# Mutating a nanobody against the ParE toxin

The target is an archaeal ParE, the toxin of the type II toxin-antitoxin system parDE. The binder is a nanobody (VHH). Every structure and outcome described here comes from a model's prediction, not from an experiment.

Target sequence: MTNYKVLVSQTAAKELRVLEKSLQDRIKERLRGLSKDPINSTGRLDVKKLSGTGRNYSRLMVGDYRVIFFVDGMKIKVVRIAKRSDVYSWLD

Starting nanobody: QVQLVESGGGLVQAGGSLRLSCAASGFTLSNYDVAWYRQAPGKEREWVAAIFGGGGSTKYADSVKGRFTISRDNAKNTVYLQMNSLKPEDTAVYYCYVMEPDPYWGQGTQVTVSA

Computed backbone of the complex, before any changes:
Amino acid sequence: MTNYKVLVSQTAAKELRVLEKSLQDRIKERLRGLSKDPINSTGRLDVKKLSGTGRNYSRLMVGDYRVIFFVDGMKIKVVRIAKRSDVYSWLD
Amino acid sequence: QVQLVESGGGLVQAGGSLRLSCAASGFTLSNYDVAWYRQAPGKEREWVAAIFGGGGSTKYADSVKGRFTISRDNAKNTVYLQMNSLKPEDTAVYYCYVMEPDPYWGQGTQVTVSA
């Protein structure tokens, strides 16, 4: 009833599509969980806010990947899906 | 409590060297990634370098490749940024950052490179 809509940027969509199918499915499953509990009140998802940036980014951890998103109204906006080794170079 | 403390900043002439330190307390750095960022007055913060936990691989921004070296001393729970061949463009406040186990920024250390 209070599901958030998950919006995936063009960049993040391309990043998702090049991953192995099983990993794509795991990320999609975690994003469905996030849409039902965007503040992670249950603690079931590996989500942390990225403090100190002036932006309200959070990261969802899925294996060696980081899904970077923010909440805007009733929307979850996924901006990047990046391997741990690449996440720091684009994080501002 | 988790803290990151940068040190080693200062004033240096172009072509000189400095070594920055990022000492952690409240957690053990050895298995976690550490990144350096910098912010010059009036500019957006930019990534400089990272050292990754586990295998200890490193990455550098193009603007610092070949001049800066990031390293880790696990016995001292400290990450270093060795900065050689410094240029006025390197003038900034340098911050260390960890994303895990919880996101923390250091307080920053000023580096000033005079012509």
């Amino acid at each position: 009833m209070t599901n958030y809509k998950v919006l995936v940027s063009q960049t993040a969509a391309k990043e998702l599509r090049v991953l192995e199918k099983s990993l794509q499915d795991r990320i999609k499953e975690r994003l469905r969980g996030l849409s039902k509990d965007p503040i992670n009140s249950t603690g079931r998802l590996d989500v942390k806010k990225l403090s100190g940036t002036g932006r309200n980014y959070s990261r969802l951890m899925v294996g060696d990947y980081r899904v970077i998103f923010f909440v805007d109204g009733m929307k979850i906006k996924v901006v990047r899906i990046a391997k741990r080794s690449d996440v720091y170079s684009w994080l501002d | 409590q988790v803290q990151l403390v940068e040190s080693g900043g200062g004033l240096v002439q172009a072509g000189g060297s400095l070594r920055l330190s990022c000492a952690a307390s409240g957690f053990t750095l050895s298995n976690y990634d550490v990144a350096w960022y910098r912010q010059a007055p009036g500019k957006e913060r930019e990534w400089v370098a990272a050292i990754f936990g586990g295998g200890g691989s490193t990455k550098y921004a193009d603007s610092v490749k070949g001049r800066f070296t990031i390293s880790r001393d696990n016995a001292k729970n400290t990450v270093y940024l060795q900065m050689n061949s410094l240029k006025p463009e390197d003038t900034a406040v340098y911050y260390c950052y960890v994303m895990e186990p919880d996101p923390y920024w250091g307080q920053g250390t000023q580096v000033t490179v005079s012509a």

Residues are numbered sequentially along each chain, without an antibody numbering scheme.

The site on the target includes a helical stretch from R84 to Y88, followed by S89, L91 and D92. It also takes in the strand residues K48, K49, R59, M61 and R66, and a loop from L50 to T53. The starting nanobody surrounds the target's Y88 with D33, A35, Y37, W47, F52, Y97 and M99, while its CDR3 reaches across to the basic strands.

Each mutant is made from, and compared with, the best design so far, called the parent. Mutations always refer to the nanobody.

## 1. F52L

The predicted result for F52L is essentially no change in affinity. In the parent, F52 in CDR2 rests against the target's S85 and Y88. Leucine keeps S85 but loses Y88, which now touches the nanobody's A50. An aromatic ring therefore seems dispensable here. With no gain, the parent stays.

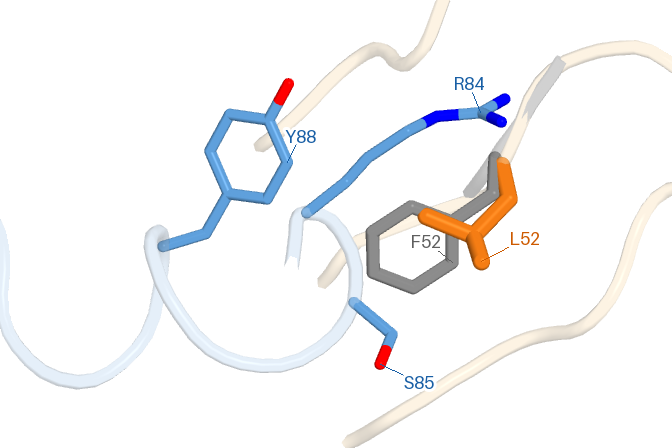
F52L beside target R84, S85 and Y88, with the old side chain in gray, the new one in orange and the target's residues in blue. The close-ups each come from a single predicted structure, whose polar contacts are dashed; the text counts only contacts that most of the models share.

## 2. F52Q

The F52Q mutant's predicted affinity is lower than the parent's. No reliable pose emerges, so we cannot say what glutamine touches. Since leucine is tolerated, the likely problem is polarity: an amide is a poor substitute for a hydrophobic group beside the target's Y88 ring.

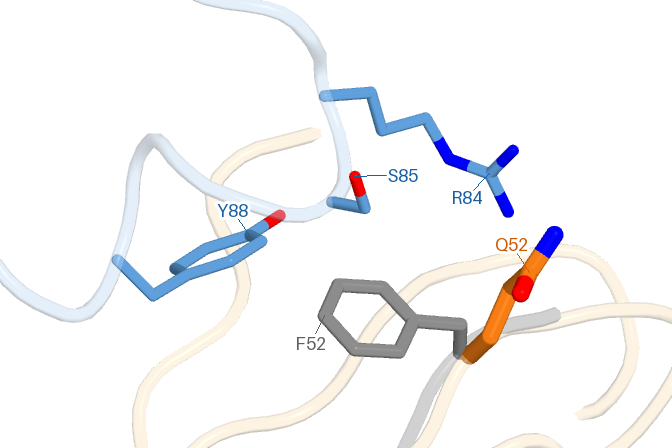
F52Q laid onto the parent's pose, near target R84, S85 and Y88.

## 3. F52M, Y97G, E100Q, D102S

With these mutations, predicted binding goes down. In the parent's CDR3, Y97 packs against the target's Y88, E100 forms salt bridges with R59 and R66, and D102 pairs with K48. The mutant cannot be placed with confidence. Removing a ring and neutralizing the acids could each be costly, and their effects cannot be separated from that of F52M.

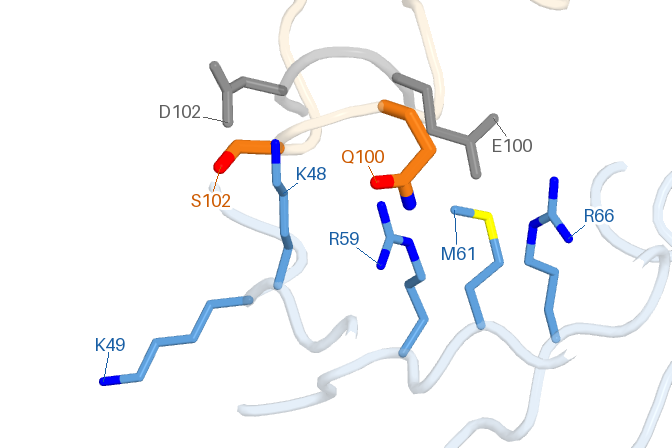
E100Q and D102S laid onto the parent's pose, near target K48, R59, M61 and R66.

## 4. D33L, Y97V, D102S, P103I

The nanobody bearing this set underperforms the parent in the prediction. D33, in CDR1, normally makes a salt bridge with the target's R84 and a hydrogen bond to Y88, and leucine can do neither. Serine gives up the charge facing K48, valine shortens position 97, and isoleucine replaces a proline lying against K48 and L50. Without a dependable pose, these remain candidate causes.

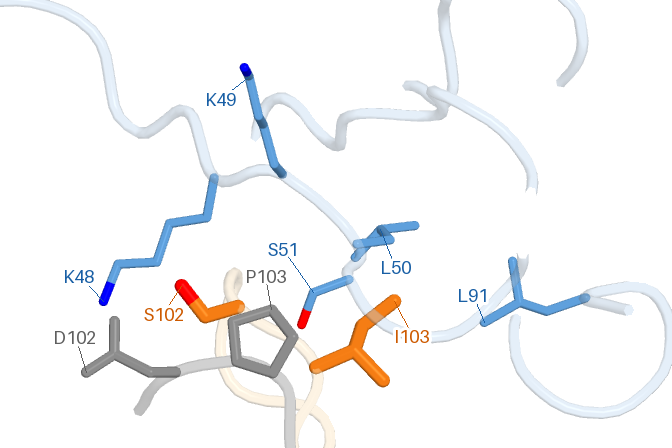
P103I and D102S laid onto the parent's pose, near target K48, K49, L50 and S51.

## 5. F52L, G53A, Y97D, P101I

This combination is expected to weaken binding. The parent's G53 and P101 use their backbones to hydrogen-bond with the target's R84 and K48, respectively, and the mutant's own contacts are unresolved. F52L is neutral alone, which points toward the other mutations. Y97D is a reasonable suspect, since it puts a charge where a ring packs against the target's Y88.

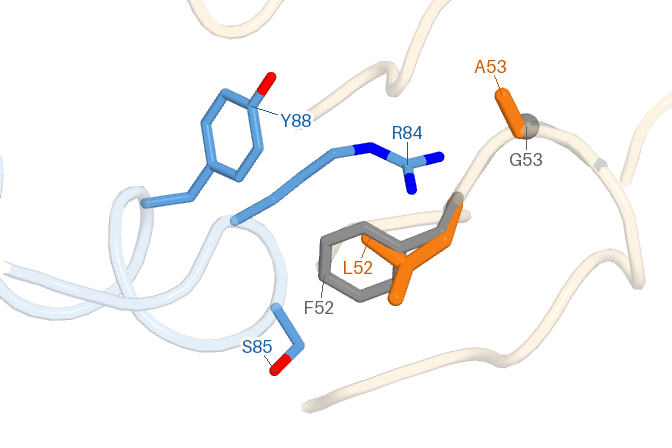
F52L and G53A laid onto the parent's pose, near target R84, S85 and Y88.

## 6. F52I, G53I, Y97F, P103V

In this mutant, interaction with the target is predicted to be strongly favored. I52 keeps the contacts with the target's S85 and Y88, F97 still packs on Y88, and the nanobody's A50 joins them. I53 only grazes R84, and the backbone hydrogen bond made by glycine is gone. V103 holds on to the target's L50 but no longer reaches K48.

A more hydrophobic surround for Y88 may help, but the contacts do not explain so large a gain, and no single mutation can take the credit. All four are carried forward in the new parent.

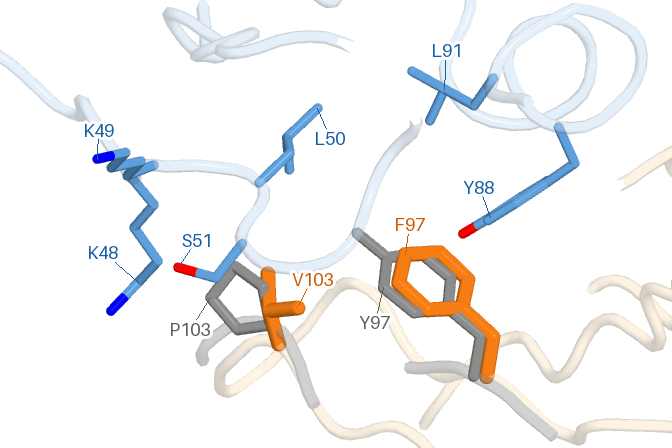
P103V and Y97F near target K48, L50, Y88 and L91.

## 7. V103S

For V103S, the predicted outcome is a gain of affinity. Valine simply packs against the target's L50. Serine keeps that contact and adds hydrogen bonds to the backbone of K49 and S51, although the nanobody's M99 loses touch with the target's V87.

A small hydroxyl-bearing side chain can satisfy exposed backbone groups as valine cannot, which probably explains the gain. This mutant becomes the parent, and in it F97 touches the target's L91 as well as Y88, while I53 packs on R84.

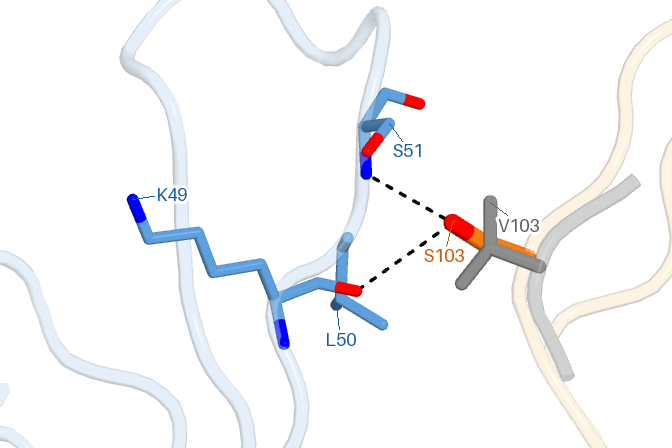
V103S beside target K49, L50 and S51.

## 8. D33E, K59R, F97M, S103D

Compared with the parent, this mutant appears in the model to have far lower affinity, and its pose is uncertain. D33E and K59R preserve charge but change the reach and shape of side chains that pair with the target's R84 and D86. F97M removes a ring, and S103D swaps a hydrogen-bond donor for a carboxylate. Conserving charge at positions 33 and 59 is not enough to protect this combination.

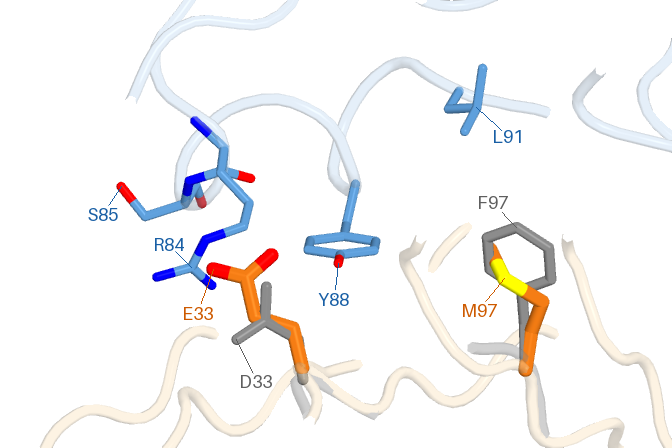
D33E and F97M laid onto the parent's pose, near target R84, S85, Y88 and L91.

## 9. I52F, F97Y, M99L, S103D

Here predicted binding drops sharply, and no convincing complex forms. Positions 52 and 97 revert to their starting residues. Branched leucine replaces the flexible M99, which lies against the target's L50 and Y88. Aspartate at 103 cannot donate a side-chain hydrogen bond as serine can. The loss may combine undoing part of the earlier gain with disturbing CDR3.

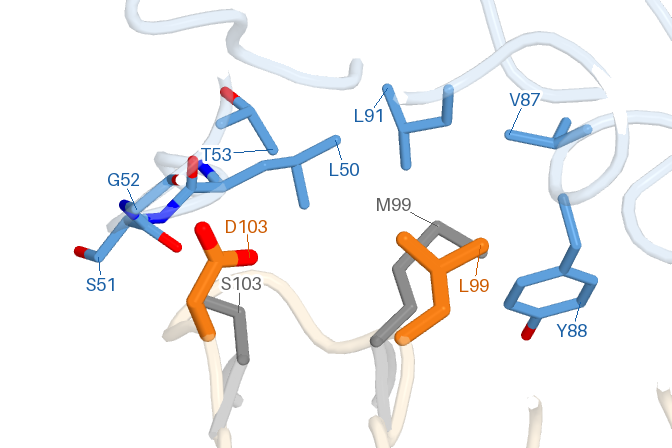
M99L and S103D laid onto the parent's pose, near target L50, S51, V87 and Y88.

## 10. I53S, P101F, D102E, S103N

The nanobody with these mutations is predicted to fall far short of the parent. I53S trims the side chain lying on the target's R84. The rest rewrite consecutive CDR3 residues that hold K48 through S51. Glutamate keeps the charge and asparagine can still hydrogen-bond, but both are larger than what they replace. The fit may be too close for that, though there is no trustworthy pose to check.

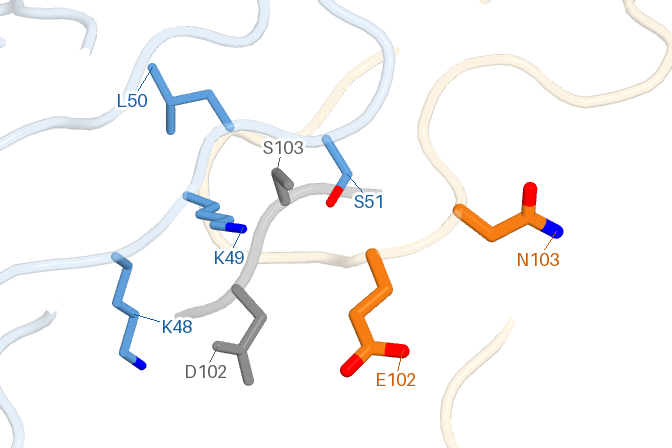
D102E and S103N laid onto the parent's pose, near target K48, K49, L50 and S51.

## 11. K59T, F97H, D102L, S103I

These mutations are expected to weaken binding greatly. The parent's K59 pairs with the target's D86, its D102 pairs with K48, and its S103 bonds to the backbone. None of the replacements can reproduce those side-chain interactions, while histidine brings polarity next to the target's Y88 and L91. The model finds no clear placement, so the blame cannot be divided.

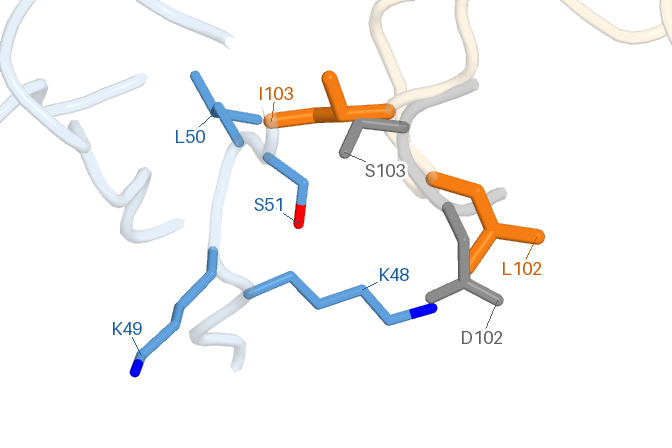
S103I and D102L laid onto the parent's pose, near target K48, K49, L50 and S51.

## 12. D33P

Under D33P, the modelled interaction is strongly disfavored. Aspartate links the target's R84 and Y88 through a salt bridge and a hydrogen bond. The proline mutant adopts a different pose, with P33 against the target's T53, R55 and W90. This suggests that D33 helps fix the nanobody's orientation, although proline's backbone constraint could matter as much as the lost carboxylate.

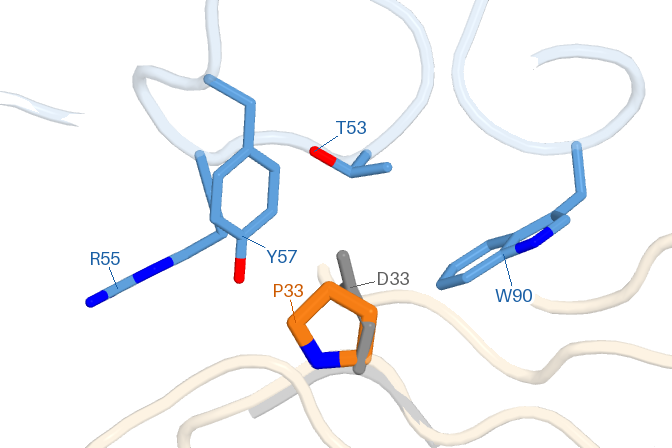
D33P with the parent laid onto the new pose, near target T53, R55, Y57 and W90.

## 13. I53D, G55D, E100D, S103E

The prediction for this set is a large loss of affinity, with no settled pose. Extra acids might seem to suit a site rich in lysine and arginine, but placement matters. G55 has no steady contact with the target, E100D shortens the reach toward R59 and R66, and I53D replaces hydrophobic packing on R84. S103E puts a long, charged side chain where serine meets the target's backbone. Adding negative charge in this way does not pay.

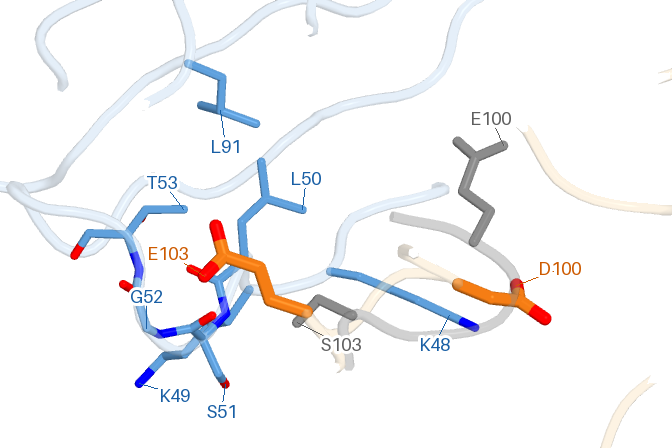
E100D and S103E laid onto the parent's pose, near target K48, K49, L50 and S51.

## 14. I53Q, K59P, F97Y, S103H

This mutant's computed affinity is far below the parent's. Proline at 59 cannot keep the salt bridge with the target's D86 and may distort the nanobody's backbone. Histidine is much bulkier than S103, and the changes at 53 and 97 add polar groups beside the target's R84 and Y88. The pose is too doubtful to show which matters most.

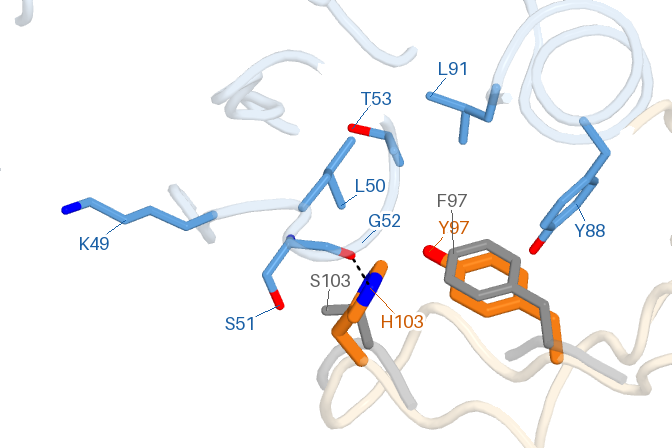
S103H and F97Y near target K49, L50, S51, Y88 and L91.

## 15. D33W, F97W, E100Q, P101A

With this set, predicted binding falls steeply. Both D33 and F97 touch the target's Y88 in the parent, so a tryptophan at each may crowd it. The mutant also lacks acids that pair with the target's R84, R59 and R66, and P101A may loosen CDR3. These are inferences from the parent, because the mutant has no reliable pose.

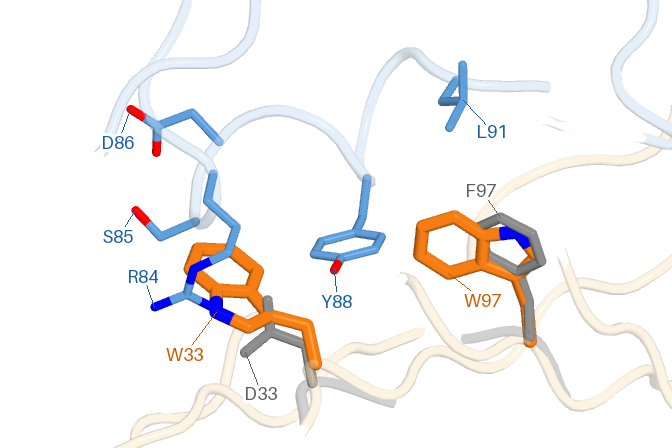
D33W and F97W laid onto the parent's pose, near target R84, S85, Y88 and L91.

## 16. D33W, K59H, E100Q, S103L

The nanobody carrying these changes performs far worse than the parent in the model, and its placement is unresolved. D33W and E100Q again remove partners for the target's arginines, this time with F97 and P101 intact. K59H probably gives up the salt bridge with the target's D86, and S103L removes the hydroxyl. Losing polar anchors across the site is a plausible explanation.

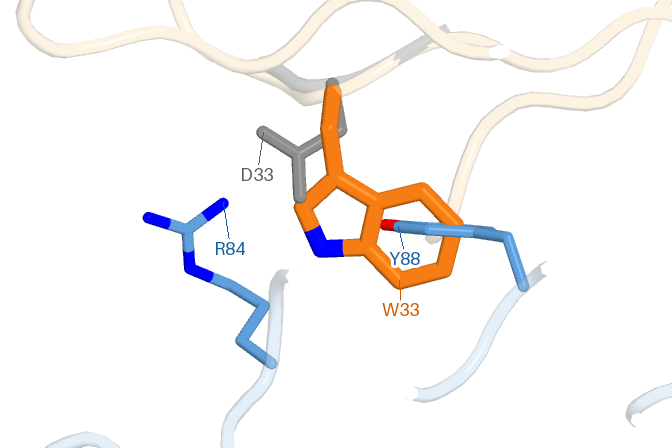
D33W laid onto the parent's pose, near target R84 and Y88.

## 17. S103Y

S103Y is expected to weaken binding severely. Serine sits against the target's L50 and bonds to the backbone of K49 and S51, whereas the tyrosine mutant yields no credible pose. Tyrosine also has a hydroxyl, but carries it at the far end of a large ring. Position 103 seems to need that group close to its own backbone, with little added bulk.

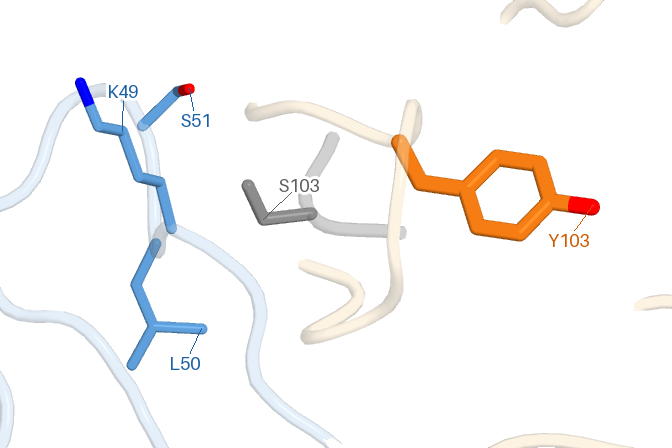
S103Y laid onto the parent's pose, near target K49, L50 and S51.

## 18. P101L

With P101L, interaction with the target is predicted to be much less favorable, and the pose becomes uncertain. P101 bonds to the target's K48 through its backbone, which leucine could do in principle, so the contact alone does not explain the loss. Proline may instead hold CDR3 in a shape that presents E100, D102 and S103 to their partners.

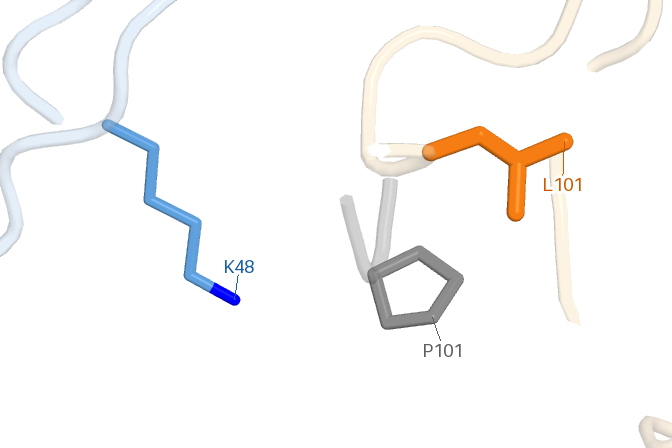
P101L laid onto the parent's pose, near target K48.

## The final design and what the target wants

The best design is mutant 7, which differs from the start by F52I, G53I, Y97F and P103S. Its predicted binding is far better than the starting nanobody's, and its interface is modelled with moderate confidence.

Final nanobody: QVQLVESGGGLVQAGGSLRLSCAASGFTLSNYDVAWYRQAPGKEREWVAAIIIGGGSTKYADSVKGRFTISRDNAKNTVYLQMNSLKPEDTAVYYCFVMEPDSYWGQGTQVTVSA

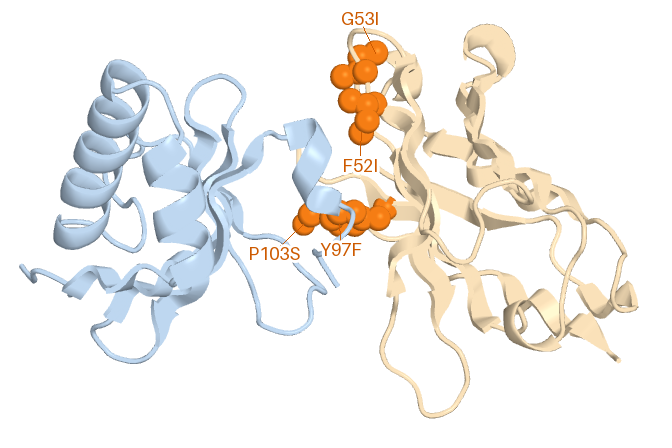
The whole final complex, with the target in pale blue, the nanobody in pale orange and the side chains that differ from the start as orange spheres.

The predictions favor a largely hydrophobic pocket for the target's Y88, built from the nanobody's A35, W47, A50, I52, F97 and M99. Position 52 accepts aliphatic or aromatic side chains better than glutamine. I52, I53 and F97 arrive together, so their individual value is unknown. Framework residues Y37, R45 and W105 add hydrogen bonds to the target's backbone, but are never varied.

Around the pocket, the predictions favor well-placed charges: D33 facing the target's R84, K59 facing D86, E100 facing R59 and R66, and D102 facing K48. Of these positions, only 33 is tested alone. In CDR3, single mutations support proline at 101 and a small hydrogen-bonding serine at 103.

The predictions argue against proline at 33, glutamine at 52, leucine at 101 and a bulky ring at 103. Less directly, they discourage removing salt bridges, crowding the target's Y88 or adding acids without a well-positioned partner.